Side-chain replacements in a minibinder against a NadR/Ttd14 AAA domain protein

The starting design was a 68-residue, three-helix minibinder that sat against a NadR/Ttd14 AAA domain-containing protein from Rhodobacterales, mainly through its third helix and C-terminal tail. All structures and effects on binding described here came from prediction, not measurement.

Target: MSDHFFVVTGGPGSGKTSLITELARRGLHTIPESGRAIIREEMAHGGDALPWADRMAYAERMLERDLRAYEDAQALSGPVIFDRGIPDIMGYLTLCRLPVPPHVAAAAKAARYNARVFLTPYWDEIFTQDTERKQTRAEAEATCAVMRETYTALGYKITELPCTDIASRADFVCRQLAS

Starting binder: QRKEKFRELFEALSKFEKEIRENNQGKFPGQEFFDQFVSRSKKVFADTDLDFTREDAIEVLERYFLDF

Folding the sequences together gives this model.
């Protein structure tokens, strides 16, 4: 059990990356999401574990990387902020209409984070300004909803972040870490 | 400007993705798709001073296909 591990989840275009960057700038330990790393690794060696090719293999690679990150983070002192957690993989598979393999579900259940999960809610103002993203509003809202449902079903409590500037969001998170 | 070229590229990529899936019975030919995407992307940037690289293509695909 790792009470000092905190997940930040949510849909695309909700300001999560900017928040994680600001928390890291403040000196918090941050663990990057695995999806982009898998894409870069597969593209480097011509593999098919990709969201545009073999989505199940892509999810398996994310699980392997996230489990390693979870174990490596045990050596860190003080709060550790995870940019998405292992349960996000279940949410991804759900969004893709793919079955969640028993070992993925088991890993998500066994690798516990702090009961408080931060959620970046859909925020129309910043989402509509992000022109470098494929997802529609409906897809962004659905991702956010599926992640909320996935974490809630695993017994976590969702704390929605305010739709405010980056510094204020980070202040909010830091106050919650102290409680 | 750079922002407009990326928007143009994402629109082209959406059409290209649809075309590839239709021609391959819905399946996506991983490496072949990437090579064709690089080629098409260079055409989008052909009328600019910007140098579009293989690494740039990876970044675009990350933003386009990272669903969550």
């Amino acid at each position: 059990m790792s009470d000092h591990f905190f997940v930040v989840t949510g849909g695309p275009g909700s300001g999560k990356t900017s928040l994680i960057t600001e928390l890291a700038r403040r000196g918090l330990h941050t663990i990057p999401e695995s999806g982009r790393a898998i894409i870069r690794e597969e593209m480097a060696h011509g593999g098919d574990a990709l969201p545009w090719a073999d989505r199940m293999a892509y999810a398996e690679r994310m699980l392997e990387r996230d489990l390693r990150a979870y174990e490596d983070a045990q050596a860190l002192s003080g709060p550790v902020i995870f940019d998405r957690g292992i349960p996000d993989i279940m949410g991804y598979l759900t969004l893709c209409r793919l079955p969640v393999p028993p070992h993925v579900a088991a890993a998500a259940k066994a690798a516990r984070y702090n009961a408080r999960v931060f959620l970046t809610p859909y925020w129309d103002e910043i989402f509509t300004q992000d022109t470098e993203r494929k997802q529609t509003r409906a897809e962004a809202e659905a991702t956010c909803a599926v992640m909320r449902e996935t974490y809630t079903a695993l017994g976590y409590k969702i704390t929605e972040l305010p739709c405010t500037d980056i510094a204020s969001r980070a202040d909010f998170v830091c106050r919650q870490l102290a409680s | 400007q750079r922002k407009e070229k990326f928007r143009e590229l994402f629109e082209a990529l959406s059409k290209f993705e649809k075309e590839i899936r239709e021609n391959n019975q819905g399946k996506f030919p991983g490496q072949e798709f990437f090579d064709q995407f690089v080629s098409r992307s260079k055409k989008v940037f052909a009328d600019t001073d910007l140098d579009f690289t293989r690494e740039d293509a990876i970044e675009v695909l990350e933003r386009y296909f990272l669903d969550f």

Binder F28, F33, L61 and F65 gathered around target W52, while F34 and I58 lay against target M43. Binder E62 paired with target R40, and R63 with target D130 and E132. At the end of the tail, F68 rested among target M62, R84, Y92 and M147. Each variant was compared with the best design so far, called the reference.

1. P29G improved predicted binding and became the reference. The proline, in the loop before the binder's second helix, had made no steady contact, and glycine only grazed target D48. Next door, however, the backbone of binder G30 gained a hydrogen bond to target W52, and binder Q31 reached target M43 and the G47 backbone. A more flexible loop probably let these neighbors settle.

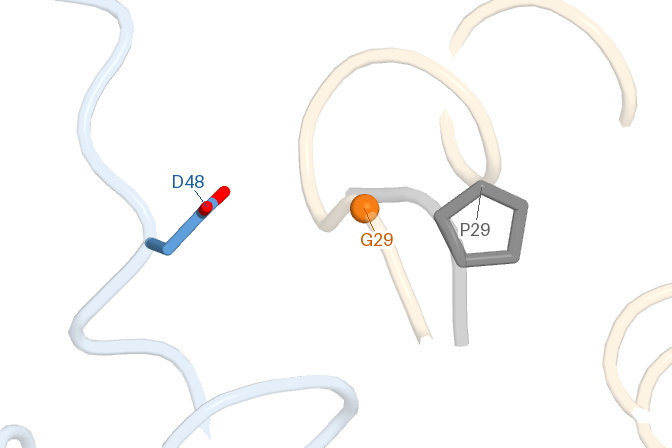
P29G near target D48, with the old side chain in gray, the new one in orange and target residues in blue. Dashes in these pictures mark polar contacts in a single prediction; the description keeps to bonds found in a majority of the models.

2. G30T was predicted to bind more weakly. The glycine backbone had hydrogen-bonded to target D48 and W52. Threonine instead engaged target G47 and L50, and binder Q31 lost its contacts, suggesting that a side chain here spoils the close backbone approach.

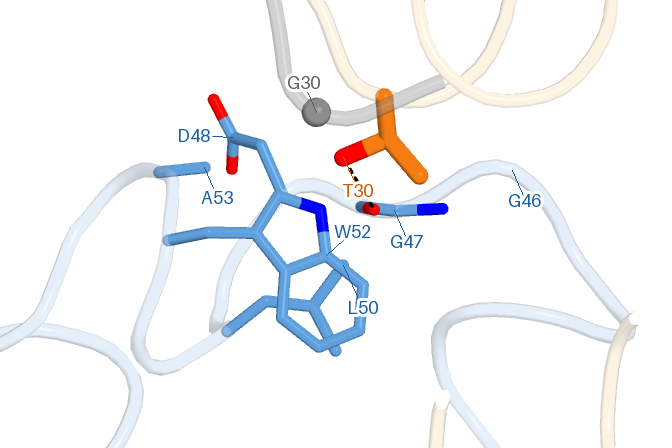
G30T with target G46, G47, D48, L50, W52 and A53.

3. G30L/R63N reduced predicted binding. Leucine lay against target E42, M43, G46, L50 and W52, but the G30 backbone bonds and Q31 contacts disappeared as the pose shifted. Asparagine traded the salt bridge to target D130 for hydrogen bonds to R36 and E132. The losses resembled those with G30T, although neither replacement can be blamed alone.

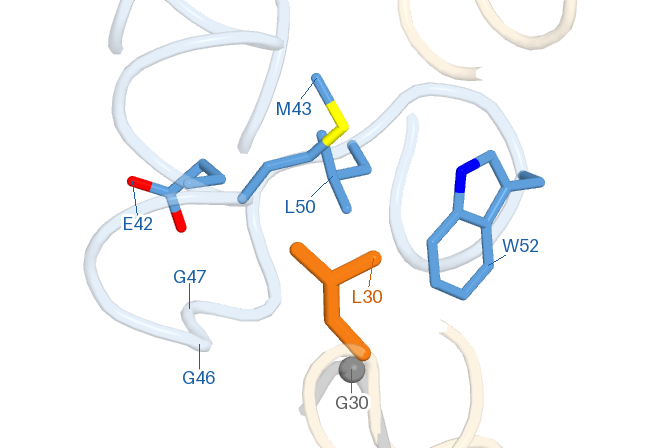
G30L with target E42, M43, G46, G47, L50 and W52, the old binder superposed on the new pose.

4. Q31E was computed to be unfavorable. Glutamine had rested on target M43 and G46 and hydrogen-bonded to the G47 backbone, whereas glutamate only brushed M43 and G46. A carboxylate cannot donate a hydrogen bond as the amide can, which may explain the loss.

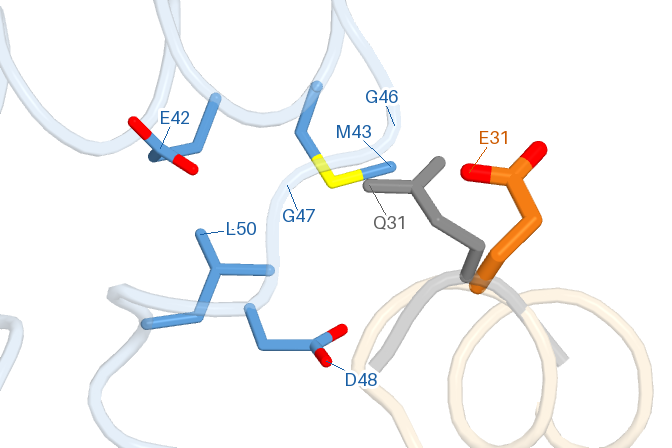
Q31E with target E42, M43, G46, G47, D48 and L50.

5. R54E left predicted binding about unchanged, and the reference stayed. This third-helix arginine had only skimmed target M43, and glutamate made no lasting contact. Binder R21 gained a hydrogen bond to the target W52 backbone, without a net benefit.

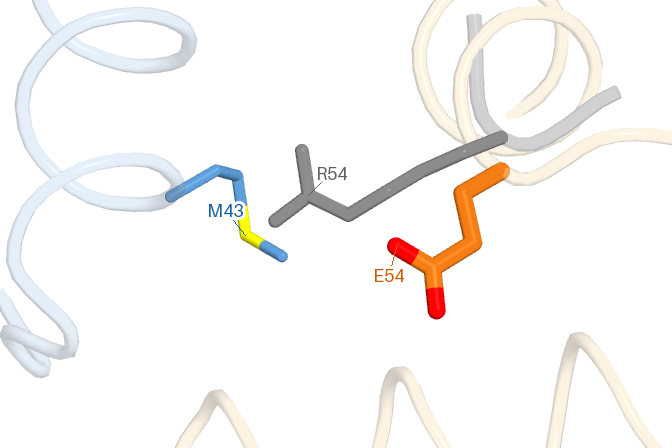
R54E beside target M43.

6. E55D made little difference to predicted binding and was not kept. Both acids formed a salt bridge with target R40, so the charge apparently mattered more than the length.

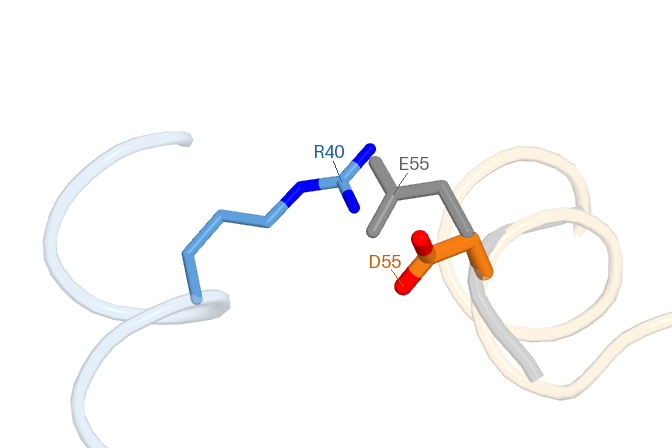
E55D beside target R40.

7. G30L/L66M was predicted to bind far more weakly. In the reference, G30 had bonded to the target through its backbone, and tail residue L66 had lain on target R36, I39 and Y58. The variant could not be placed reliably, so its contacts offered no explanation, though G30 was again involved.

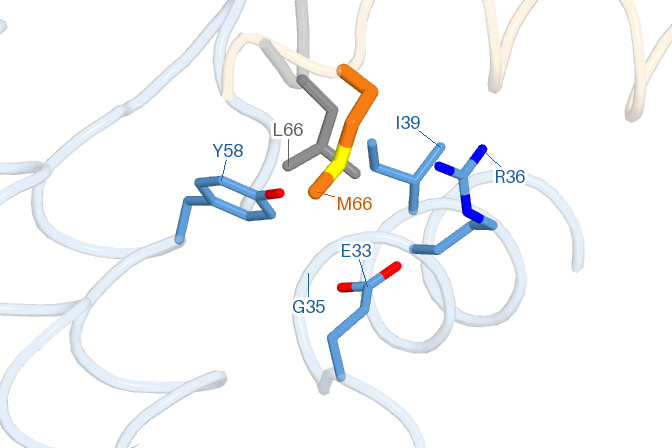
L66M with target E33, G35, R36, I39 and Y58.

8. With R54Q, predicted binding was weaker. Like glutamate, glutamine gave up the marginal touch on target M43. Binder Q31 also lost its hold on target M43 and G47, and binder D67 its backbone bond to target T143. The local contacts did not explain why glutamine fared worse than glutamate.

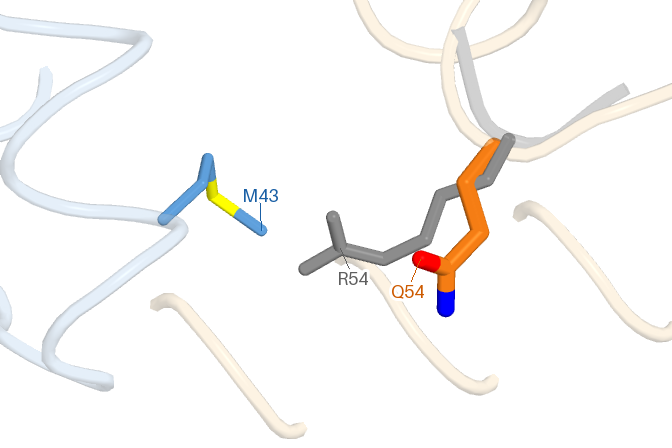
R54Q beside target M43.

9. R63D was expected to enhance affinity and was carried forward. Arginine, late in the third helix, had paired with target D130 and contacted E132 and Q135. Aspartate gave these up for a salt bridge with target R36, and binder R21 gained a bond to the target W52 backbone. Together with E62, the new acid plausibly suited the target's basic R36/R40 patch.

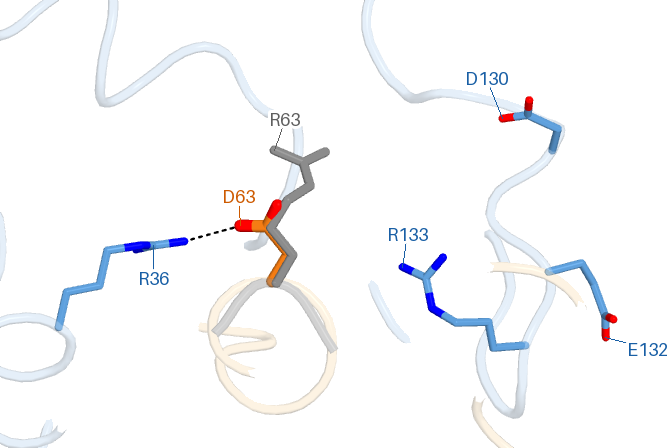
R63D with target R36, D130, E132 and R133.

10. E62V reduced predicted binding. Glutamate had lain along target R36 and I39 while forming salt bridges with R36 and R40. Valine still touched the arginines but could not balance their charge. The pose moved, and although binder E59 picked up target R40, the hydrogen bonds from binder R21 and G30 were lost.

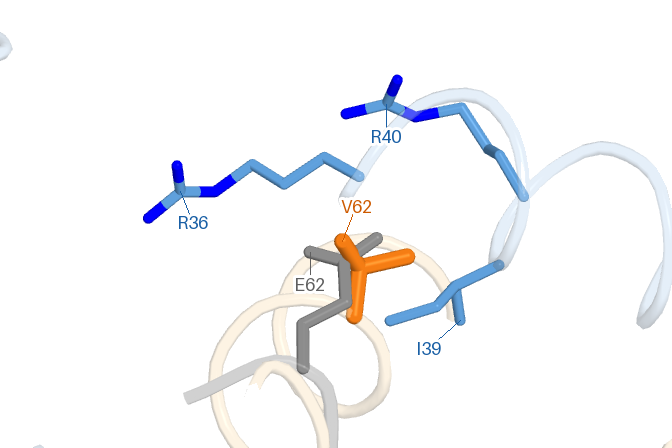
E62V with target R36, I39 and R40.

11. E62L/F68E was computed to be strongly unfavorable. Leucine kept the packing on target R36 and I39 but not the salt bridges. In a shifted pose, the terminal glutamate left the phenylalanine's site among target M62, R84, Y92 and M147, pairing with K16 and R84 and hydrogen-bonding to T17. The new polar contacts apparently could not repay the combined losses.

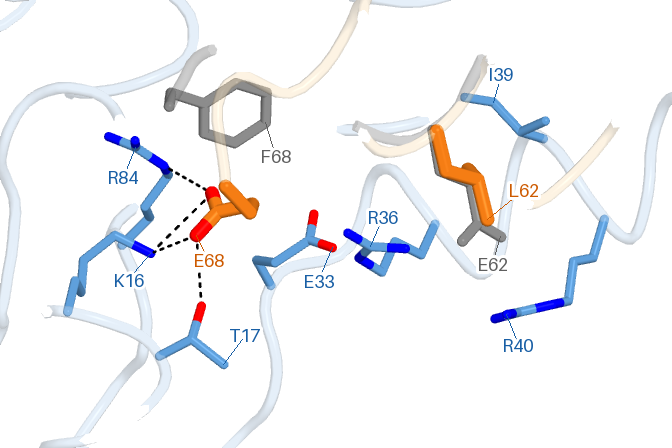
E62L/F68E with target K16, T17, E33, R36, I39, R40 and R84, the old binder superposed on the new pose.

12. For L61I, predicted binding was much weaker. Leucine had rested on target W52, and isoleucine touched both W52 and M43. Yet the binder shifted, losing the G30 backbone bonds and the contact of Q31 with target M43. Branching close to the helix backbone may have been a poor fit here, despite the similar hydrophobicity.

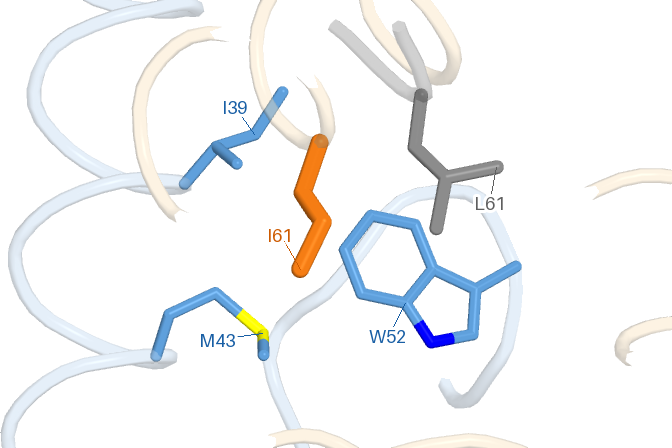
L61I with target I39, M43 and W52.

13. F34H/L66E was expected to reduce affinity sharply. F34 had covered target M43, and L66 had lain on target R36, I39 and Y58. Making both more polar may have disrupted that packing, but no trustworthy pose emerged, and their effects could not be separated.

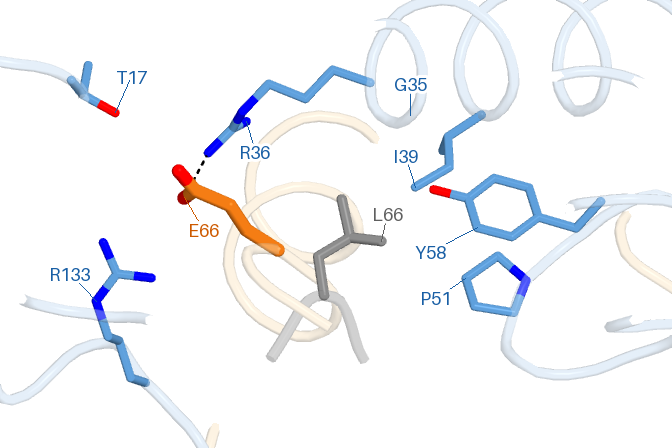
L66E with target T17, G35, R36, I39, P51, Y58 and R133.

14. F10Y/F28L was predicted to bind more tightly and became the reference. On the first helix, phenylalanine had contacted target R133, and tyrosine extended this to E132. Neither residue at loop position 28 held a steady target contact in these models. Tyrosine's hydroxyl may suit the charged target loop, but the gain belonged to the pair and came despite binder E32 approaching the like-charged target D48.

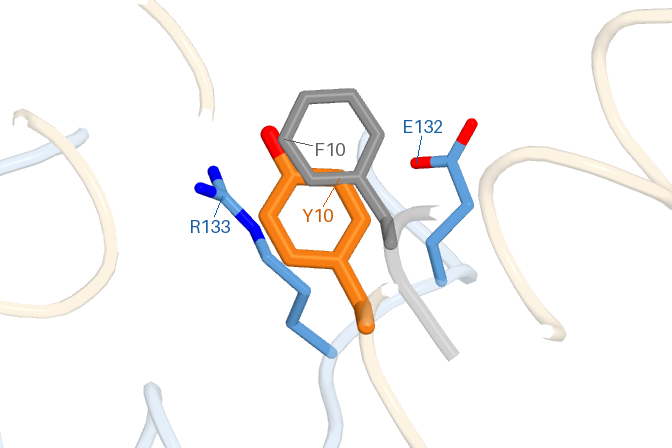
F10Y with target E132 and R133.

15. E62V, on the new reference, again weakened predicted binding. Valine retained only packing on target R36, with no salt bridges. Binder I58 also left target R40, and R54 lost a hydrogen bond to the target M43 backbone. The repeat supported a need for negative charge here.

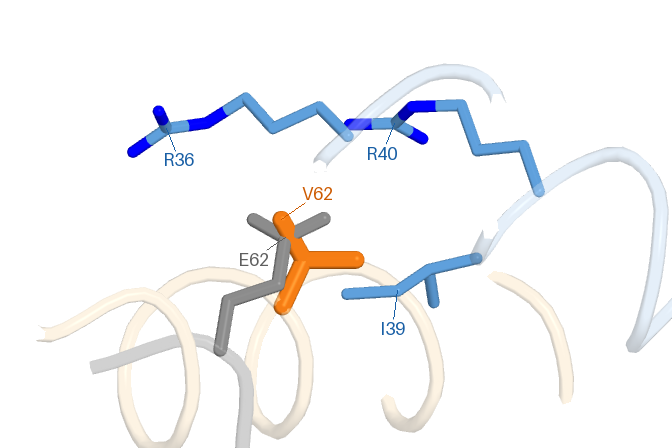
E62V with target R36, I39 and R40.

16. S14N/L66A left predicted binding essentially unchanged and was not adopted. Serine had made no steady contact, and asparagine just reached target K134. Alanine reduced leucine's packing on target R36, I39, P51 and Y58 to light touches around that site, while binder D67 gained a backbone bond to target Q135. Leucine therefore seemed dispensable, at least in this combination.

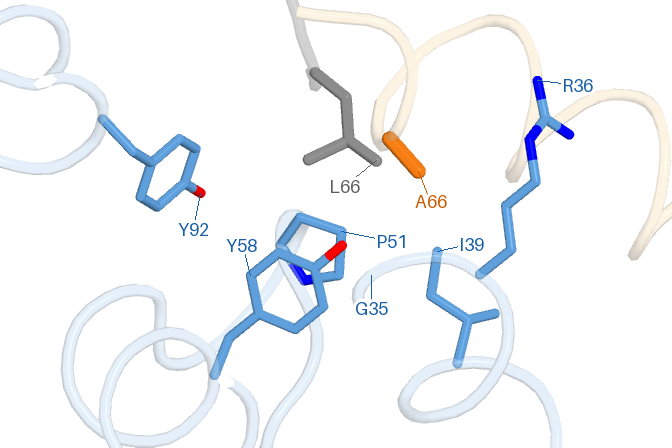
L66A with target G35, R36, I39, P51, Y58 and Y92.

The best design was variant 14, carrying F10Y/F28L/P29G/R63D. Its interface was modelled with confidence, and its predicted binding was far stronger than that of the starting design.

Final binder: QRKEKFRELYEALSKFEKEIRENNQGKLGGQEFFDQFVSRSKKVFADTDLDFTREDAIEVLEDYFLDF

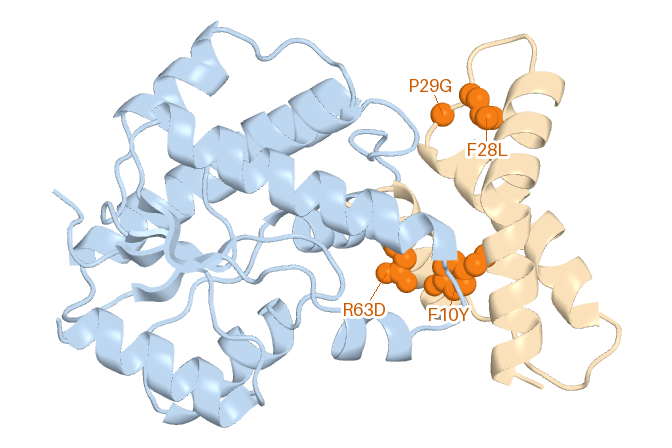
The final complex, with the target in pale blue, the binder in pale orange and side chains that differ from the start as orange spheres.

Against this target, the predictions favored a hydrophobic face over target W52 and M43, supplied by binder F33, F34, I58, F65 and specifically leucine at 61. Beside it, they favored glycines at 29 and 30 and glutamine at 31, hydrogen-bonding closely with the target loop from G47 to W52. Target R36 and R40 were best met by acids: glutamate at binder position 62, aspartate at 63 and either at 55. The best design also kept F68 against target M62, Y92 and M147 and placed Y10 on target E132 and R133, although neither was tested alone. The predictions argued against a side chain at 30, glutamate at 31, glutamine at 54, isoleucine at 61 and a hydrophobic residue at 62. Added contacts tended not to help when they came at the cost of the backbone bonds from G30.